Mutating a nanobody against a Rhodospirillales regulator

The target is a regulator from Rhodospirillales: MKILLVEDEVLIAMEQSFYLESAGHEVHGPASTSEKALILAQEVKPDLALVDIHLAQGSSGIDAARRMTALGIPCLFVTSYREEVEPTREYGVGCLPKPFSQTSLVSAVEVVSAILAGRTPTKVPDTMELFS

The starting nanobody, numbered sequentially rather than by an antibody scheme, is: QLQLVESGGGLVQAGGSLRLSCTASGFTDEMGWFRQGPGKEREFVASISWDGGSTYYADSVKGRFTISRDNAKNTLYLQMNSLKSEDTAVYYCAALALIDRRLGITRVYWGKGTRVTVSS

The two are predicted to dock like this:
């Protein structure tokens, strides 16, 4: 899949890129703000965005996901805090908590890919939450 | 397309030292080193800001490894001292690079890796 990273922490974006490219995905970004995420989404037209709730300079990952949803781009939230999940349910397919492993990140993306293709997902990470 | 080429890997005895290099084909923002040991998941080692002012290290290497960069040569370094058998891995260079200055678009690039083997 073409995957857009919406993440302001470069180290985390490097980890995500490393794991996902090793699994055969085409990775774009990172976009460190909601505005940069929108620009990249229109240029790349990704199949999925991975969105951190807190971005640079007070920029909102929830706002970024709302804008991706308006473009027809599904979002998976990647977050450090469970209490922030509730506002994300309208604009995402699910949530994977930080910290993540290579296995949990790759499996989470495969689960979303299956759902988007109308297939039953397998090996859902224990920590992952799917919305609706 | 940015290219990253690692060098300096090899066989070294425990307690020894090794210096890794990574040469980039163009300008880079943040750079870092990652590694994958036998049968292990990939892990972060160290990272450095574009101007060298901020460095970060994994706890497992803190005090033993030093990351640095020479922007005139487009080269990233990892000085590895007091090497241990658990440091045996393929070491990968990472760089954040601007691919479109007008739009502010970036991408993460990876080298193909260099092997380090620490023998007892």
């Amino acid at each position: 899949m073409k995957i857009l990273l919406v993440e302001d922490e470069v180290l985390i974006a490097m980890e995500q890129s490393f794991y996902l490219e090793s699994a055969g995905h085409e990775v774009h970004g990172p976009a460190s703000t909601s505005e940069k995420a929108l620009i990249l989404a229109q240029e790349v037209k990704p199949d999925l965005a991975l969105v951190d709730i807190h971005l640079a300079q007070g920029s909102s990952g929830i706002d970024a996901a709302r804008r991706m949803t308006a473009l027809g781009i599904p979002c998976l939230f990647v977050t450090s805090y469970r209490e922030e999940v509730e506002p994300t349910r309208e604009y995402g397919v699910g949530c994977l908590p930080k910290p993540f492993s290579q296995t949990s990140l790759v499996s989470a993306v495969e689960v979303v890919s299956a759902i988007l293709a109308g297939r039953t997902p397998t090996k859902v990470p224990d920590t992952m939450e799917l919305f609706s | 397309q940015l290219q990253l080429v690692e060098s300096g890997g090899g066989l070294v005895q425990a307690g020894g030292s090794l210096r890794l290099s990574c040469t980039a084909s163009g300008f880079t923002d943040e750079m870092g080193w990652f590694r994958q040991g036998p049968g292990k998941e990939r892990e972060f080692v160290a990272s450095i800001s574009w101007d060298g002012g901020s460095t970060y290290y994994a706890d497992s290497v803190k005090g033993r490894f030093t990351i640095s960069r020479d922007n005139a040569k487009n080269t990233l370094y990892l000085q590895m001292n007091s090497l241990k058998s658990e440091d045996t891995a393929v070491y990968y260079c990472a760089a954040l690079a601007l691919i479109d200055r007008r739009l502010g678009i970036t991408r993460v690039y990876w080298g193909k890796g260099t092997r380090v083997t620490v023998s007892s």

All structures and outcomes here are computed predictions, not laboratory measurements.

Problem: Binder R107 hydrogen-bonds to the backbone of target V27. What does R107Q do?

Solution: The variant ranks higher and becomes the parent, on which further mutations are made. Glutamine keeps the bond, which suggests that a neutral donor is enough here.

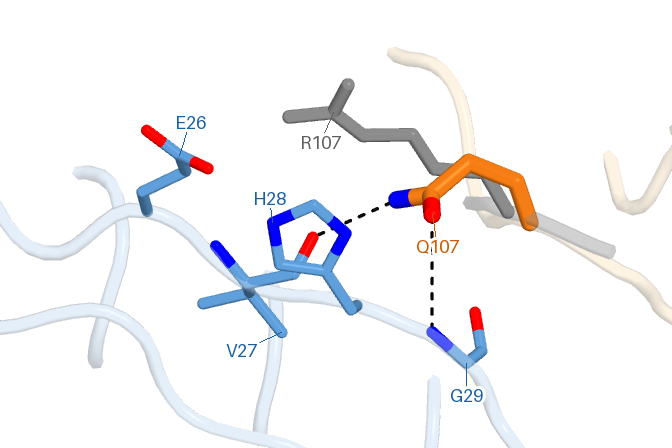
R107Q beside target V27, H28 and G29, with the old side chain gray, the new one orange and target residues blue. Here and below, any dashes link polar atoms that lie close in one sampled model; the text goes by what most predictions agree on, which may be fewer bonds.

Problem: Binder E30 rests on target V10, L96 on target V10 and P30, and L103 on target I39. How do E30D, L96Y and L103I fare together?

Solution: They rank far lower, and the parent stays. The variant cannot be placed reliably on the target, so no single mutation can be blamed.

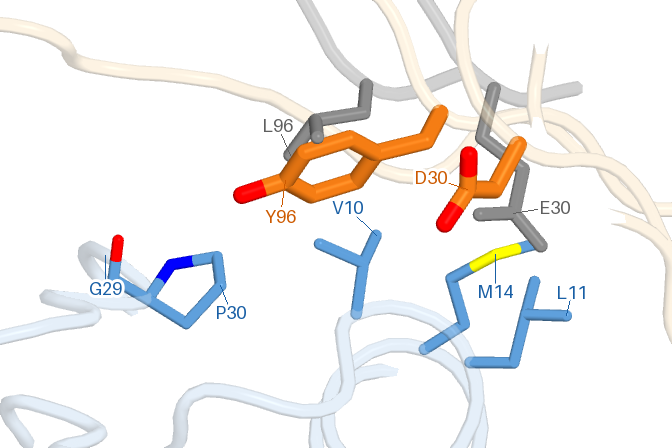
L96Y and E30D near target V10, M14 and P30.

Problem: Binder V108 touches target M14 and S17 and shares a backbone hydrogen bond with target G29. What follows from V108I?

Solution: It is predicted to strengthen binding and is kept. Isoleucine retains those contacts and also reaches target A13 and P30, its extra carbon probably filling a largely nonpolar hollow.

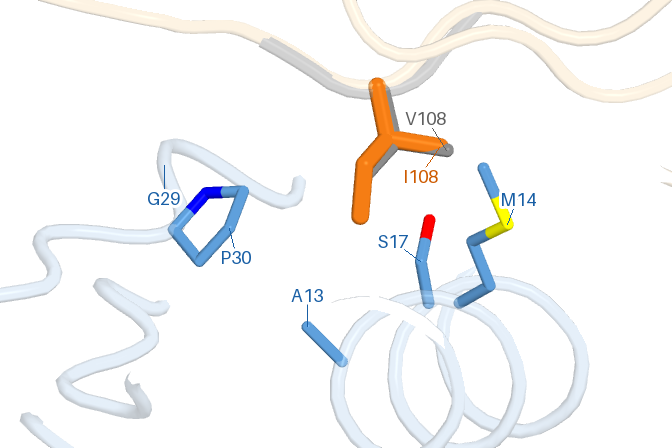
V108I among target A13, M14, S17 and P30.

Problem: Binder T106 hydrogen-bonds to the backbone of target P30. How does T106E compare?

Solution: It ranks about level with the parent and is not adopted. Glutamate only grazes target G29 and P30, while the backbone of binder G104 gains a hydrogen bond to target K36. One bond may offset the other.

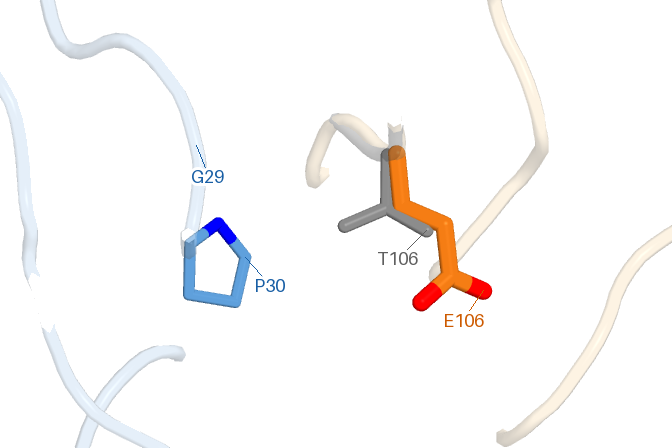
T106E beside target G29 and P30.

Problem: In the current parent, I105 lies against target K36, I39 and L40, Q107 bonds to the target backbone at V27 and G29, and I108 contacts target A13, M14, S17, G29 and P30. What happens with I105F, Q107S and I108N?

Solution: The combination is predicted to be severely damaging and is dropped. No dependable bound arrangement emerges. Placing polar asparagine against nonpolar residues is a plausible cost, but its effect is not isolated.

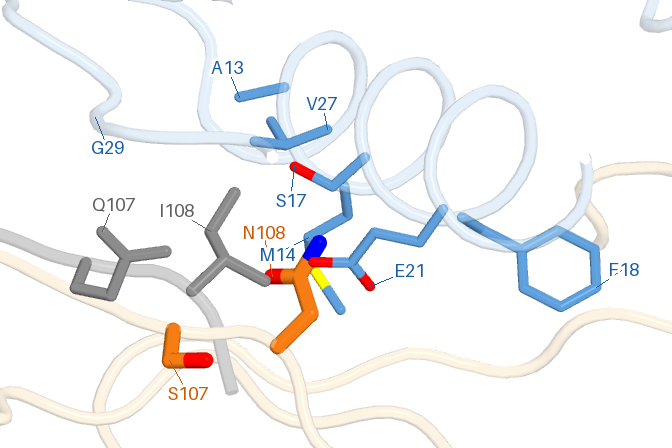
I108N and Q107S near target M14, S17, V27 and G29.

Problem: Binder L96 sits against target V10 and P30. What is the effect of L96F?

Solution: The variant ranks far lower, so leucine stays. Phenylalanine touches the same residues, but binder I105 loses target I39. The larger, rigid ring may displace the binding loop, though the contacts hardly explain so large a fall.

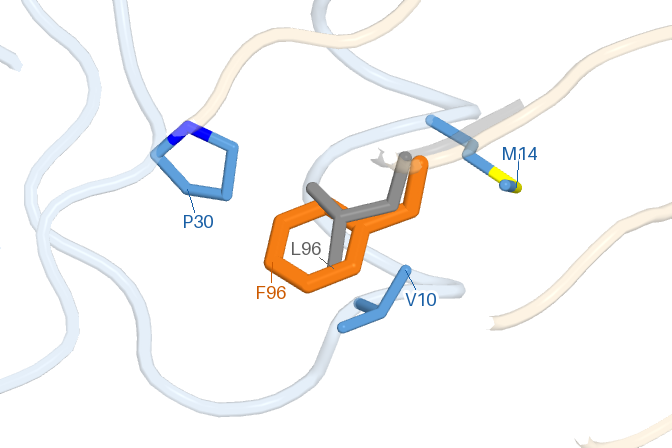
L96F beside target V10, M14 and P30.

Problem: Binder Q107 hydrogen-bonds to the backbone of target V27 and G29. What does the reversal Q107R bring?

Solution: Predicted binding weakens, and the parent stands. Arginine bonds only to V27, suggesting that the shorter glutamine better matches this stretch of target backbone.

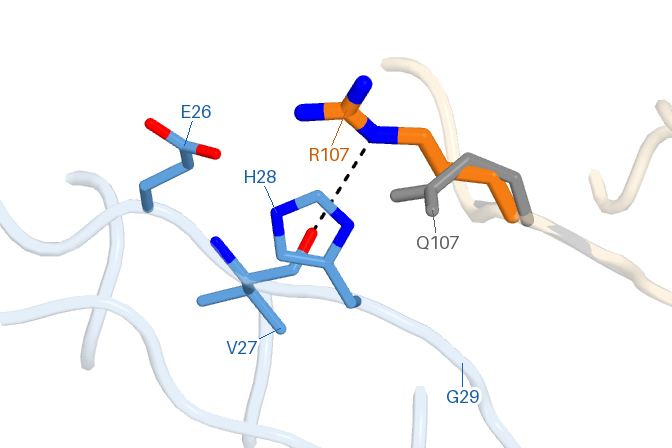
Q107R beside target V27, H28 and G29.

Problem: Starting from the same glutamine bonds to target V27 and G29, how does Q107T do?

Solution: It ranks lower and is discarded. Threonine merely brushes target G29, binder I108 loses its backbone bond to that residue, and binder I108 and W110 both lose packing against target S17. The hydroxyl probably cannot reach as far as the amide.

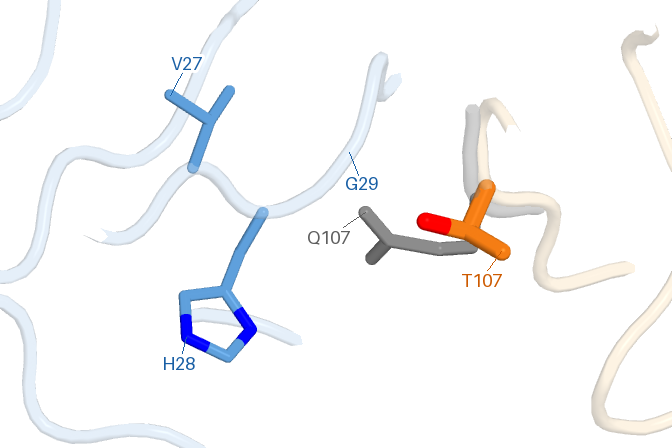
Q107T beside target V27, H28 and G29.

Problem: Q107L replaces that glutamine, bonded to target V27 and G29, with a nonpolar side chain of similar size. What results?

Solution: The mutation is predicted to be damaging, so glutamine remains. Leucine makes only glancing contact with target V27, H28 and G29, and the backbone bond from binder I108 again disappears. Glutamine's hydrogen bonds may help hold its neighbour in position.

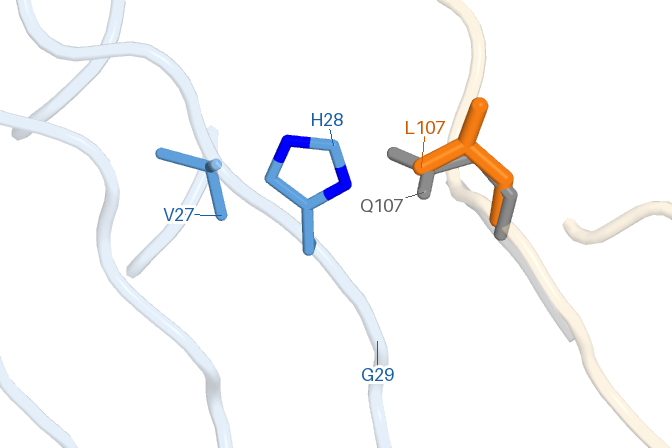
Q107L beside target V27, H28 and G29.

Problem: Binder E30 touches target V10, binder R101 has no lasting contact, and binder I108 nestles among target A13, M14, S17 and P30. Where do E30D, R101E and I108V leave the design?

Solution: It ranks far lower than the parent, which is retained. Valine gives up target A13 and P30, and aspartate only skims target V10 and M14. Packing is also lost between binder R42 and target Q102, and between binder W110 and target S17. Undoing V108I likely contributes, though it may not explain the whole drop.

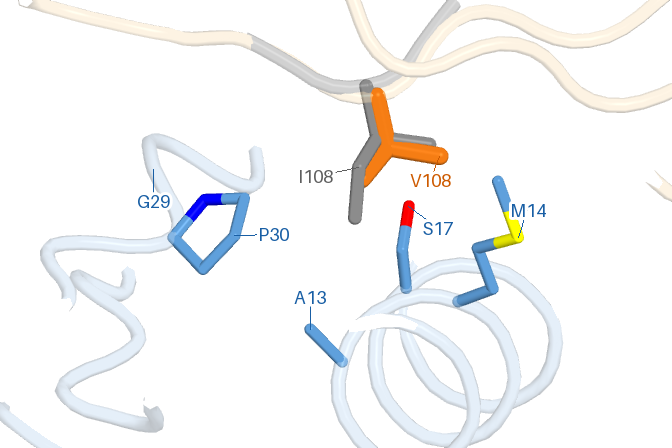
I108V among target A13, M14, S17 and P30.

Problem: Binder E30 meets target V10, L96 meets target V10 and P30, and L103 meets target I39. What comes of E30Y, L96H and L103I?

Solution: Binding is predicted to weaken greatly, and none is kept. All those contacts persist, and tyrosine adds target M14, so the contacts do not explain the result. Histidine is a suspect, since every variant with a ring at binder position 96 fares badly.

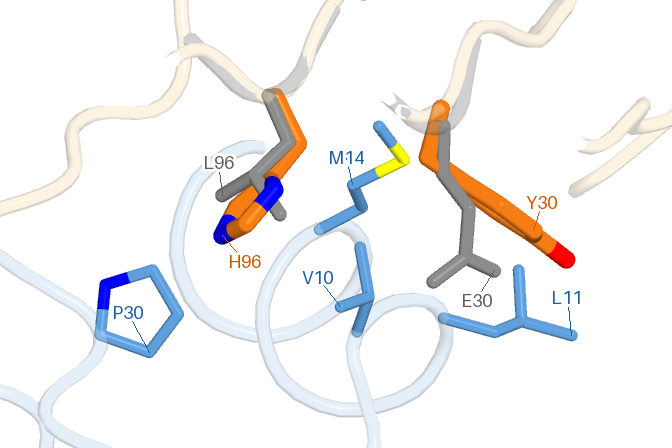
L96H and E30Y near target V10, M14 and P30.

Problem: Binder T106 offers a hydrogen bond to the backbone of target P30. What does T106P change?

Solution: The variant ranks lower and is set aside. Proline touches target L40, but binder L103 and I105 both lose target I39, and binder I108 loses its bond to target G29. Because glutamate gives up threonine's bond without penalty, proline's constrained backbone is the likelier cause.

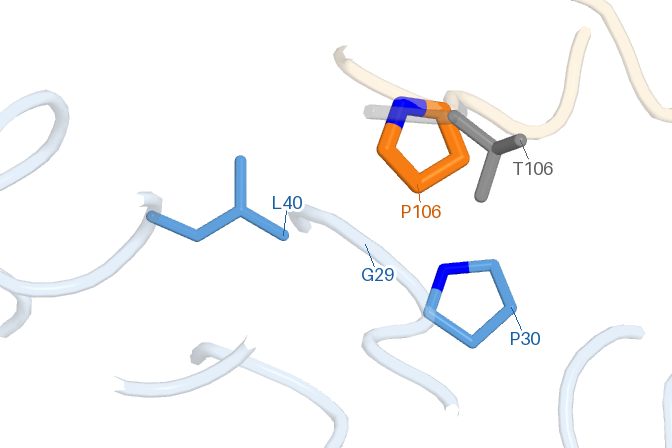
T106P near target G29, P30 and L40.

Problem: Binder A95 has only marginal contact with target M14. How does A95E fare?

Solution: It is predicted to be damaging, and alanine stays. Glutamate still hardly meets target M14. Binder R42 gains a hydrogen bond to target S22 but loses packing against target Y19 and Q102, while binder L103 leaves target I39. The larger, charged side chain may shift how the nanobody sits.

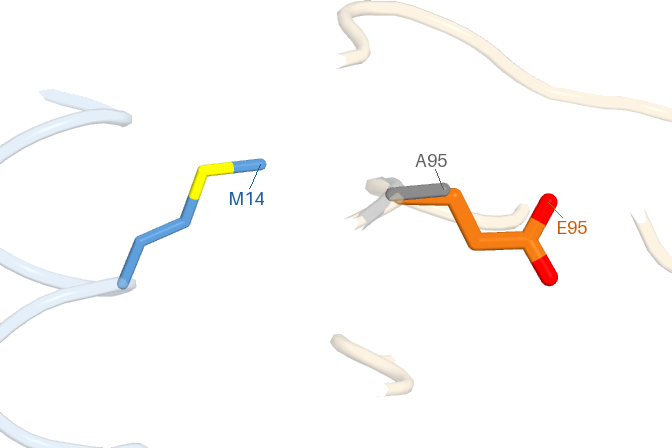
A95E beside target M14.

Problem: Binder L103 touches target I39, I105 touches target K36, I39 and L40, and T106 bonds to the backbone of target P30. What do L103Y, I105L and T106E do together?

Solution: They are predicted to be advantageous, and all three enter the parent. Tyrosine and leucine keep the same partners, glutamate makes only light contacts, and the backbone of binder G104 bonds to target K36. T106E alone is neutral and also brings that bond, so a better fit at binder 103 or 105 may be involved, though neither is isolated.

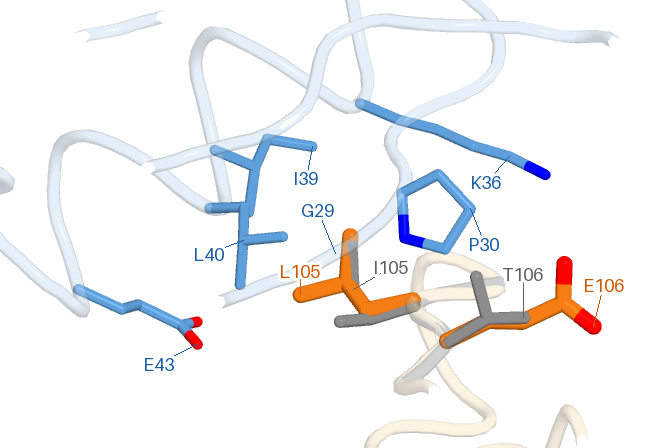
I105L and T106E near target P30, K36, I39 and L40.

Problem: Binder E30 lies against target V10, while binder R101 and R102 have no persistent target partner. What about E30D, R101A and R102E?

Solution: The set is predicted to be tolerated, without gain, and the parent is unchanged. Aspartate grazes target V10 and M14, and the other two positions remain unengaged, which may be why their charge matters little here.

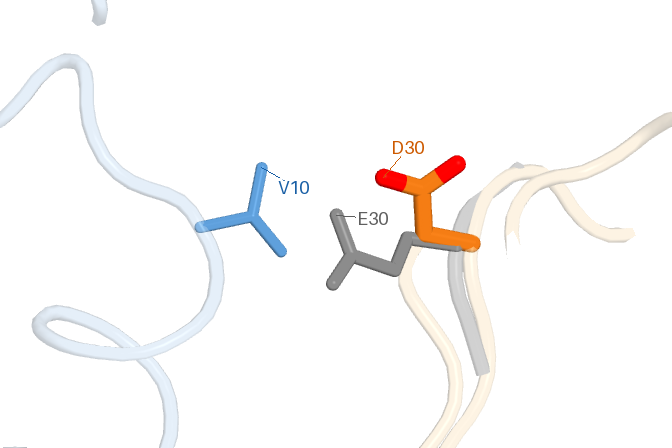
E30D beside target V10.

Problem: Binder I108 fits among target A13, M14, S17 and P30, its backbone bonded to target G29. How does I108W compare?

Solution: It ranks far lower, so isoleucine stays. Tryptophan additionally reaches target V10 but loses the backbone bond. Although the backbone of binder R42 gains a bond to target Y19, binder A94, L96 and L105 lose target M14, V10 and I39, respectively. The ring seems too large for the hollow and may pry its neighbours away.

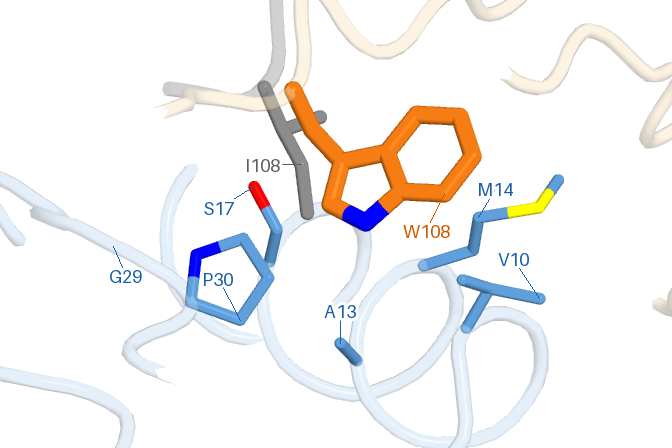
I108W among target V10, A13, M14, S17 and P30.

Problem: Binder E30 contacts target V10, whereas binder S54 and R101 make no regular contact. What is the outcome of E30D, S54D and R101A?

Solution: The ranking is essentially unchanged, and the parent is kept. Aspartate at binder 30 only brushes target V10 and M14, and the other two still find no partner. These positions appear peripheral.

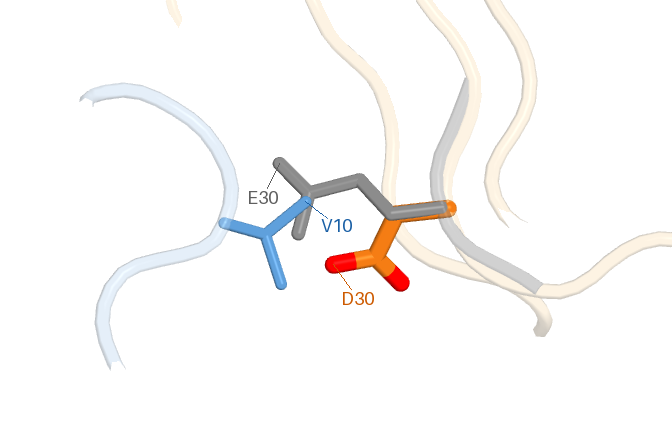
E30D beside target V10.

The best design overall carries L103Y, I105L, T106E, R107Q and V108I. It ranks far higher than the start, and its interface is predicted with confidence. Its sequence is: QLQLVESGGGLVQAGGSLRLSCTASGFTDEMGWFRQGPGKEREFVASISWDGGSTYYADSVKGRFTISRDNAKNTLYLQMNSLKSEDTAVYYCAALALIDRRYGLEQIYWGKGTRVTVSS

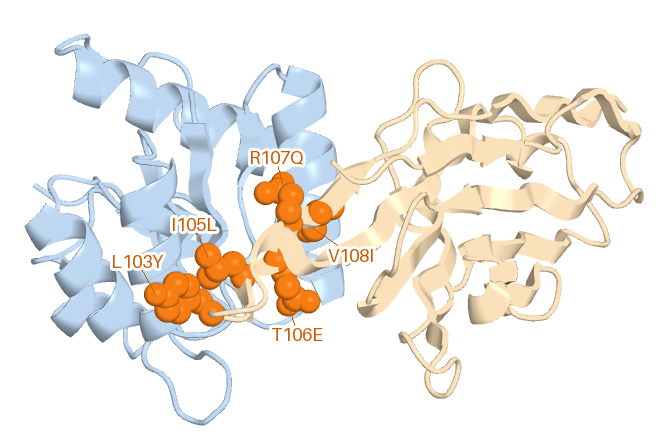
The final complex, with the target pale blue, the binder pale orange and side chains that differ from the start as orange spheres.

The predictions favor a binder whose loop follows the target backbone from V27 to P30. Glutamine is the best residue tried at binder 107, bonding to target V27 and G29. Isoleucine suits binder 108, between target A13, M14, S17 and P30, where valine seems too small and tryptophan too large. Leucine is preferred at binder 96, and binder Y103 and L105, introduced together with E106, supply nonpolar surface to the target helix around I39.

Binder F34, Y92 and W110 place aromatic rings around target F18, while binder E41 and R42 form hydrogen bonds at target T103 and Q102, although no variant tests these positions. Binder 30, 54, 101 and 102 accept some changes without benefit. The predictions argue against rings at binder 96, glutamate at 95, proline at 106, and changes that break the backbone bond between binder 108 and target G29.